Mutating an antibody Fv against tRNA 2-thiouridine synthesizing protein A

Our target is tRNA 2-thiouridine synthesizing protein A from Hyphomicrobiales: MAVKRRMAALLPVAGQGAYDTGMKTIPLDLRGLKCPLPVLRVRKALGEAAAGSLLVVECTDPLTSIDLPNLIRETGDAIESRPGEGPVLVFHIRKTASADPREPTP

We start from this Fv, its heavy (H:) and light (L:) chains each numbered sequentially: VH: QVQLKESGPGLVQPSQTLSLTCTVSGFSLTDYKINWVRQATGRGLEWMGGVSVDDYANYNSALKSRLTITRDTSKSQVFLKMHSLQSEDTATYYCAREENDGEGNEFGMDAWGQGTTVTVSS VL: DIQMTQSPASLSASLGETVTIECRASEDVDNELAWYQQKPGKSPQLLIYNADNLATGVPSRFSGSGSGTQYSLKINSLQSEDVASYFCQHDMMFPYTFGGGTKLELK

The two are predicted to dock like this:
Amino acid sequence: MAVKRRMAALLPVAGQGAYDTGMKTIPLDLRGLKCPLPVLRVRKALGEAAAGSLLVVECTDPLTSIDLPNLIRETGDAIESRPGEGPVLVFHIRKTASADPREPTP
Amino acid sequence: QVQLKESGPGLVQPSQTLSLTCTVSGFSLTDYKINWVRQATGRGLEWMGGVSVDDYANYNSALKSRLTITRDTSKSQVFLKMHSLQSEDTATYYCAREENDGEGNEFGMDAWGQGTTVTVSS
Amino acid sequence: DIQMTQSPASLSASLGETVTIECRASEDVDNELAWYQQKPGKSPQLLIYNADNLATGVPSRFSGSGSGTQYSLKINSLQSEDVASYFCQHDMMFPYTFGGGTKLELK
């Protein structure tokens, strides 16, 4: 099945609202993707997102219940909500400032 | 009219710092990522890095230790600084935009500057 | 990093011919693949994004296809203005990488 790449187009109305807290909700529709593709897509999105952003990630590959938590442990971001039961696994992932609490220096 | 234009020195000496500016018009940096891509004469294209609409930079690991990409959205400018230049950094440097609808979708680099040639010589 | 391998490296063809340029990725790039045309002395220009979508203003004689690790650019009815170098590029993850290019010339 062709991979849906256009999740941002599903939320342009939400991204254009009056709620300017400096934090964003970023939907990622990864349904139909098999590992390792969901991990690669989440990693790229985290690399572009501002600290405090919330990724709402929809998956169908059951391996994502293992692979995404492992990715987030590696990156130092946070999983705020894990999927319940059902065919669509929804993760809420918060972009944090850093895995290292010290101020970064060169 | 969508335009990007690179500017900076054409000739630099080894070990010096390269500073390039990409000035854009016809679109907003709040809607488009800007990438830097270079090409040595007769060679392929090398992605150097880019800066997202949320002001986060990502870099090619081969260049990350000496490369900084920043921007000033109010001036419609994106900057590249690269330290410790060597002769293999001689290339044409391009800035190119990449649409970002806030959600990580990729649409290719659909507009490129004309490029600026940088020669590193002793 | 994902390595992009293009073939052929150079290609000669006659006006009106159909040509195909191949691009292979070292890992599945899930149609996150673009094609660029670079005419001599000019900047690259986007031809195809997401493997098979024509960019704005690109003639319909260009088409892209493929999936997974194997992608192709096809030029139907070659014209003289198609003399250029062609590059594939993935945007599946950072770093973005380009193929080594294919130089197309007229016979």

Every structure and every effect on binding described here comes from computation, not from experiment.

Round 1. H:Glu103Pro + L:Met92Ile is predicted to boost binding greatly. H:Glu103 rests against the target's Pro27, whereas the proline, with the antibody repositioned, nestles among target residues Ile26, Ala45, Glu48 and Ala49. A compact nonpolar ring plausibly suits this largely hydrophobic patch, and the neighboring H:Gly104 backbone gains a hydrogen bond to Glu48. At L:92, isoleucine trades the target's Leu37 for Leu40 while staying against Arg41. This round cannot divide the credit, and both mutations enter the parent sequence, our running best.

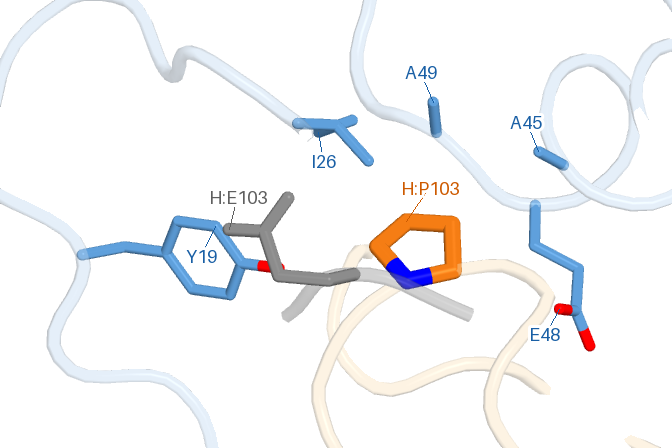
H:Glu103Pro, with the old binder laid onto the new pose, the old side chain in gray, the new one in orange, and target residues including Ile26, Ala45, Glu48 and Ala49 in blue. In every panel, a dashed line is a polar contact in that particular model; the description keeps to bonds found in a majority of the models.

Round 2. With H:Asp101Asn, predicted binding is weaker. The aspartate only grazes target Gln16, while asparagine hydrogen-bonds to the Arg5 backbone and leans on Met7. However, H:Lys33 and H:Pro103 lose their packing against target Glu48. Removing a negative charge near the target's basic N-terminal stretch may also cost something. The aspartate stays.

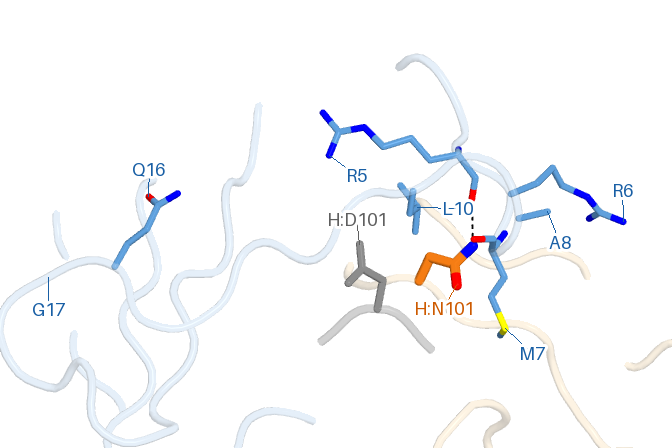
H:Asp101Asn near target Arg5, Arg6, Met7 and Gln16.

Round 3. H:Asn105Met leaves predicted binding about the same. Glancing contacts with target Arg6 and Pro27 give way to packing against Lys4. Elsewhere, H:Glu99 gains a salt bridge to target Arg6, while H:Tyr56 leaves Ala49 and Ala50. Gains and losses may cancel, and the parent sequence stands.

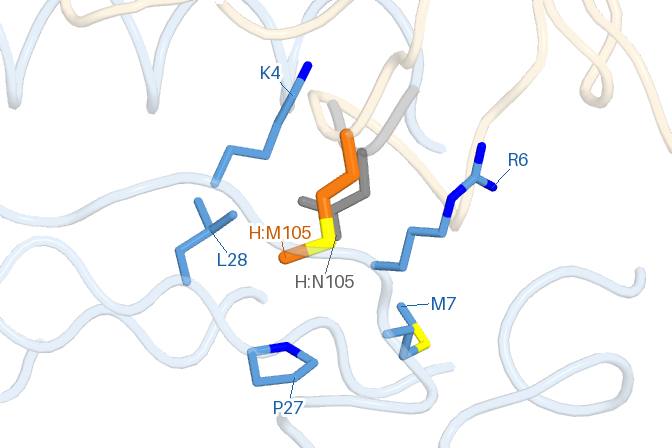
H:Asn105Met with target Lys4, Arg6 and Pro27.

Round 4. H:Asp54Tyr + L:Asp91Glu is computed to be unfavorable. Tyrosine keeps contact with target Ala50 and reaches Asp20, but gives up the salt bridge to Lys24. At L:91, a backbone hydrogen bond to target Lys44 dwindles to a faint contact. H:Pro103 and H:Gly104 also let go of target Glu48. Either mutation could be responsible, and we keep neither.

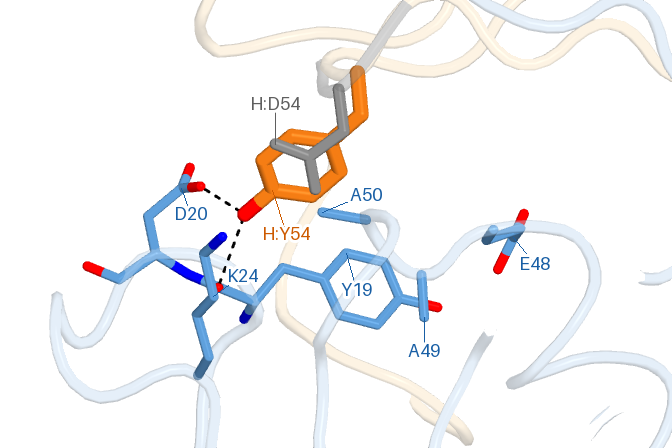
H:Asp54Tyr beside target Asp20, Lys24 and Ala50.

Round 5. H:Tyr56Ile makes the design more likely to bind, by the model. Tyrosine lies across target Glu48, Ala49 and Ala50 and hydrogen-bonds to the Ala51 backbone; isoleucine touches only Glu48. The contacts alone do not explain the gain, though a smaller side chain may let the antibody settle more comfortably. The mutation joins the parent sequence.

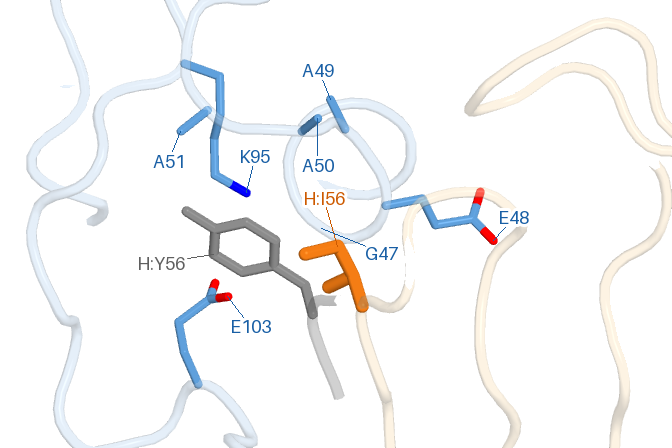
H:Tyr56Ile alongside target Glu48, Ala49, Ala50 and Ala51.

Round 6. H:Asp54Glu is computed to be roughly neutral. Like aspartate, glutamate pairs with target Lys24 and sits against Ala50, so the extra methylene appears to be tolerated. H:Glu99 and H:Phe107 pick up target Arg6, while H:Ser52 and L:Tyr96 lose hydrogen bonds. We keep aspartate.

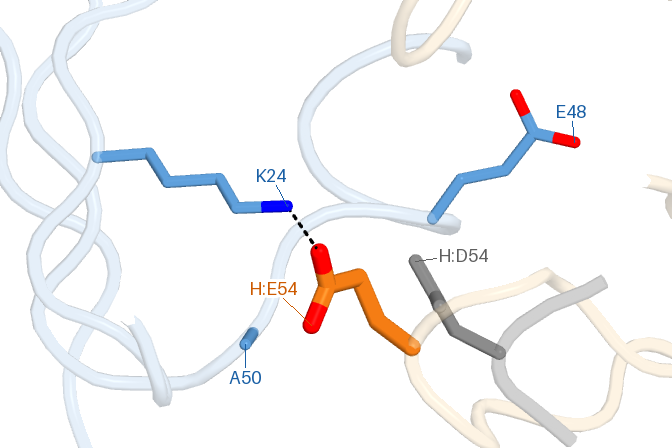
H:Asp54Glu with target Lys24, Glu48 and Ala50.

Round 7. H:Asp54Trp is predicted to diminish binding. The indole retains contact with target Ala50 but not the Lys24 salt bridge, and as the antibody moves, H:Phe107 slides from target Arg5 to Arg6. A large ring may be hard to accommodate here. The parent sequence is unchanged.

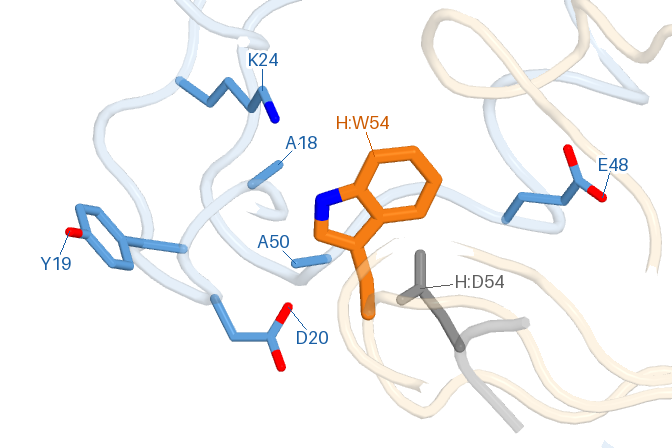
H:Asp54Trp near target Tyr19, Lys24 and Ala50.

Round 8. After H:Gly102Pro + L:Met93Val, the design is about as likely to bind, by the model. Proline brushes target Arg6 where glycine has no lasting partner, and valine adds Arg43 to the existing Leu40 contact. Meanwhile, H:Pro103 leaves target Glu48 and Ala49, and H:Gly104 loses its hydrogen bond. These effects may offset one another, and neither mutation goes forward.

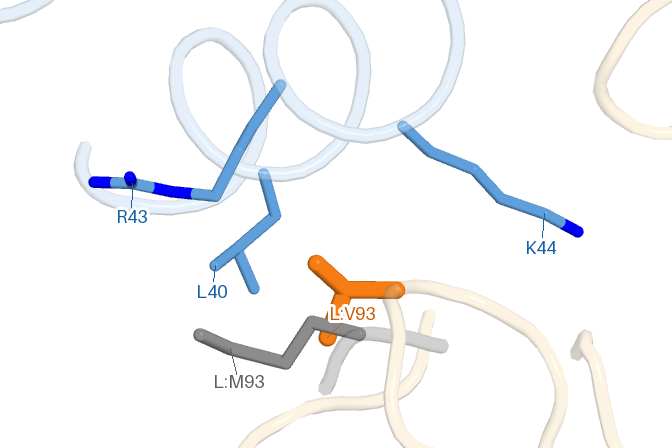
L:Met93Val beside target Leu40, Arg43 and Lys44.

Round 9. H:Asp54Ser has little effect on predicted binding. Serine still meets target Ala50, but the salt bridge to Lys24 is gone. That suggests the bridge is dispensable, and that tryptophan's difficulty lies more in its bulk than in its lack of charge. We continue with aspartate.

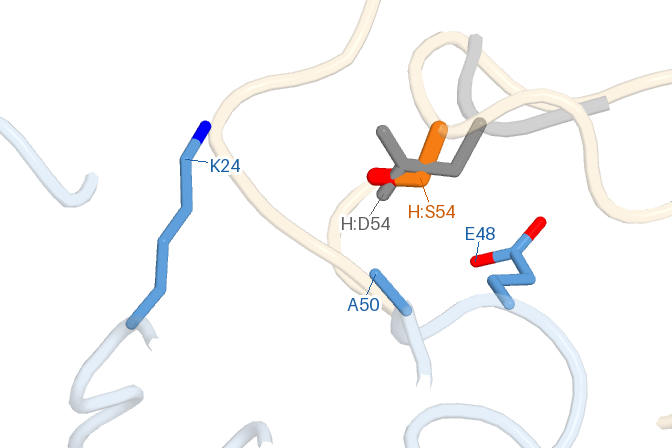
H:Asp54Ser with target Lys24, Glu48 and Ala50.

Round 10. With H:Asp101Tyr, predicted binding is far weaker. In the current parent sequence, the aspartate lies against target Arg6 and forms a salt bridge with it; tyrosine merely skims Arg5 and Ala8. H:Pro103 and H:Gly104 lose contacts too, but the same losses are tolerated in round 8. The likelier cause is replacing a small acid with a bulky neutral ring beside the arginines, and we discard the mutation.

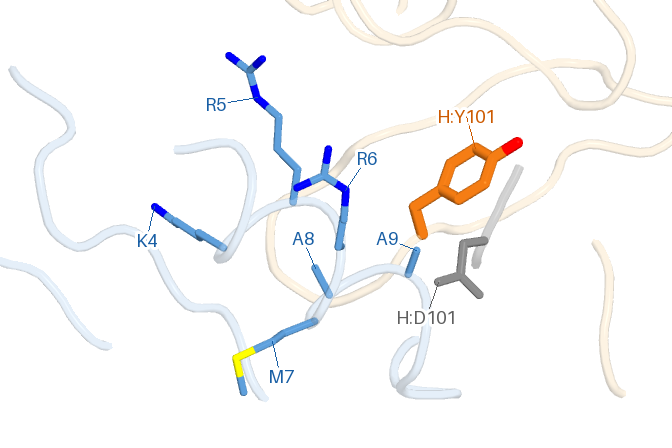
H:Asp101Tyr near target Arg5, Arg6 and Ala8.

Round 11. H:Asp54Phe leaves the design less likely to bind, by the model. Phenylalanine keeps target Ala50 and exchanges the Lys24 salt bridge for contact with Ile26. Across the interface, L:Asp30 and L:Glu32 loosen their hold on target Arg41. As with tryptophan, an aromatic ring seems to disturb how the antibody sits, so aspartate remains.

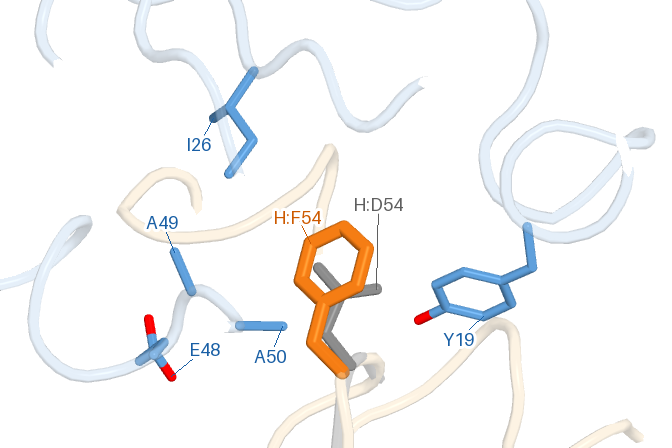
H:Asp54Phe, with the old binder laid onto the new pose, near target Ile26, Ala49 and Ala50.

Round 12. H:Gly104Arg is computed to be unfavorable. Glycine's backbone hydrogen bond to target Glu48 disappears; arginine instead bonds to the Asp29 backbone and lies along Leu30 and Leu33. Its positive charge comes close to target Arg41, and H:Pro103 moves off Ile26, Glu48 and Ala49 toward Leu28. Repulsion and displacement probably outweigh the new contacts. We retain glycine.

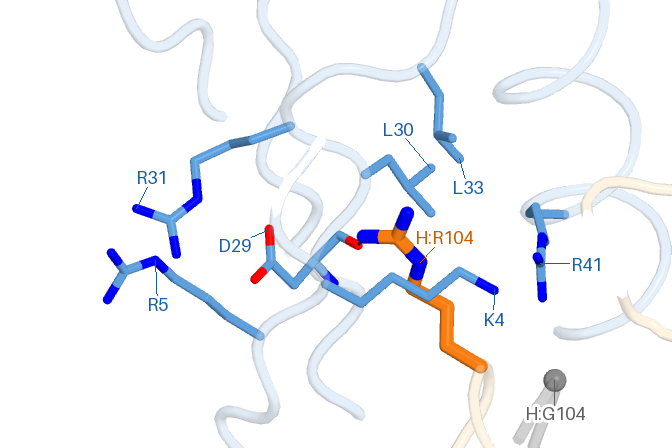
H:Gly104Arg, with the old binder laid onto the new pose, among target Asp29, Leu30, Leu33 and Arg41.

Round 13. L:Ile92Met, a return to the starting residue, is predicted to diminish binding. Methionine adds target Leu37 to the Leu40 and Arg41 contacts, yet L:Asp30 loses its backbone hydrogen bond to Arg41, and L:Glu32 no longer presses against that arginine. This isolates one mutation from round 1: isoleucine contributes in its own right, perhaps because its shorter, branched shape lets its neighbors close in. It stays.

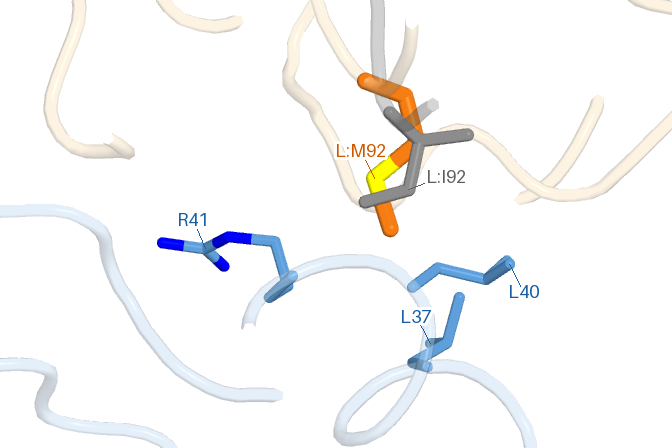
L:Ile92Met against target Leu37, Leu40 and Arg41.

Round 14. For L:Asp52Asn, predicted binding is essentially unchanged. Neither residue touches the target consistently, which probably explains why this charge matters little. The parent sequence carries on as it is.

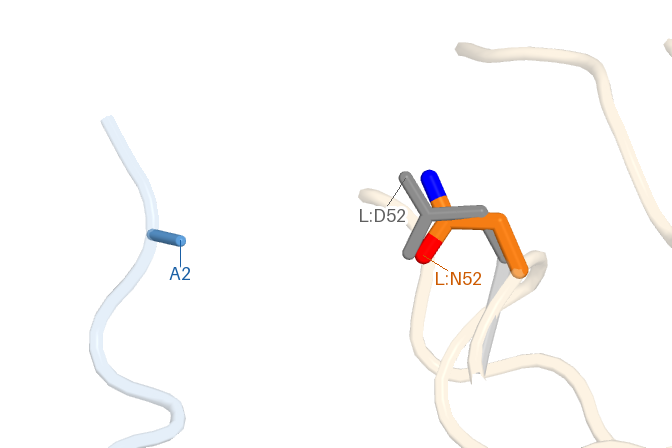
L:Asp52Asn with target Ala2.

Round 15. L:Asp30Glu gives weaker predicted binding. Both acids touch target Leu37, but glutamate loses the salt bridge and backbone hydrogen bond to Arg41. L:Asp28 and L:Glu32 also lose packing, and new salt bridges elsewhere apparently do not compensate. Since the charge is the same, side-chain length is the likely issue. We keep aspartate.

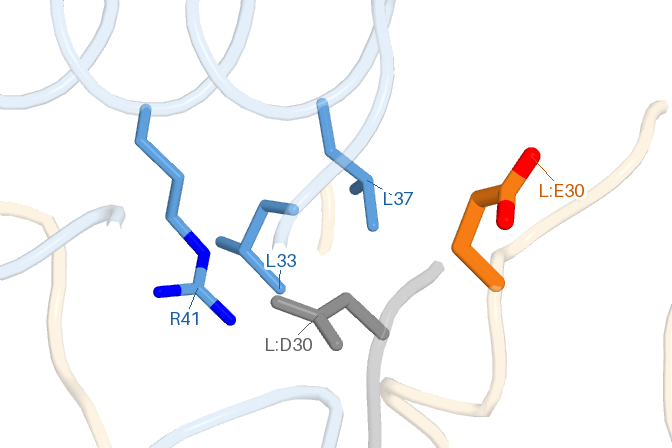
L:Asp30Glu beside target Leu33, Leu37 and Arg41.

The best design overall comes from round 5 and carries H:Tyr56Ile + H:Glu103Pro + L:Met92Ile. Its predicted binding is far stronger than the starting design's, and its interface is modelled with confidence.

Here is its sequence: VH: QVQLKESGPGLVQPSQTLSLTCTVSGFSLTDYKINWVRQATGRGLEWMGGVSVDDIANYNSALKSRLTITRDTSKSQVFLKMHSLQSEDTATYYCAREENDGPGNEFGMDAWGQGTTVTVSS VL: DIQMTQSPASLSASLGETVTIECRASEDVDNELAWYQQKPGKSPQLLIYNADNLATGVPSRFSGSGSGTQYSLKINSLQSEDVASYFCQHDIMFPYTFGGGTKLELK

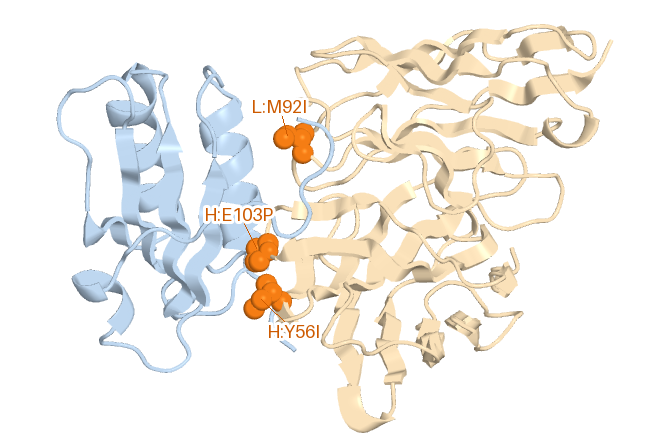
The whole final complex, with the target pale blue, the binder pale orange, and the side chains that differ from the start as orange spheres.

So what does this target want from a binder? The predictions favor compact nonpolar side chains along its helix: H:Pro103 in the patch formed by Ile26, Ala45, Glu48 and Ala49, H:Ile56 against Glu48, and L:Ile92 against Leu40 and Arg41. The isoleucines each have support from a single mutation, while the proline is never tested alone.

They also favor short acids facing the target's arginines, with H:Asp101 at Arg6 and L:Asp30 at Arg41. Around these, L:Glu32 pairs with target Lys4 and Arg41, H:Glu106 with Lys44, and H:Lys33 with Glu48, while the rings of L:Phe94 and L:Tyr96 rest against Lys44, although no round tests these positions.

By the model, we should avoid aromatic rings at H:54, where either acid or serine will do, and avoid removing the charge at H:101, lengthening the acid at L:30, or replacing H:Gly104 with arginine. Here, predicted binding seems to depend more on how a side chain fits with its neighbors than on how much of the target it reaches.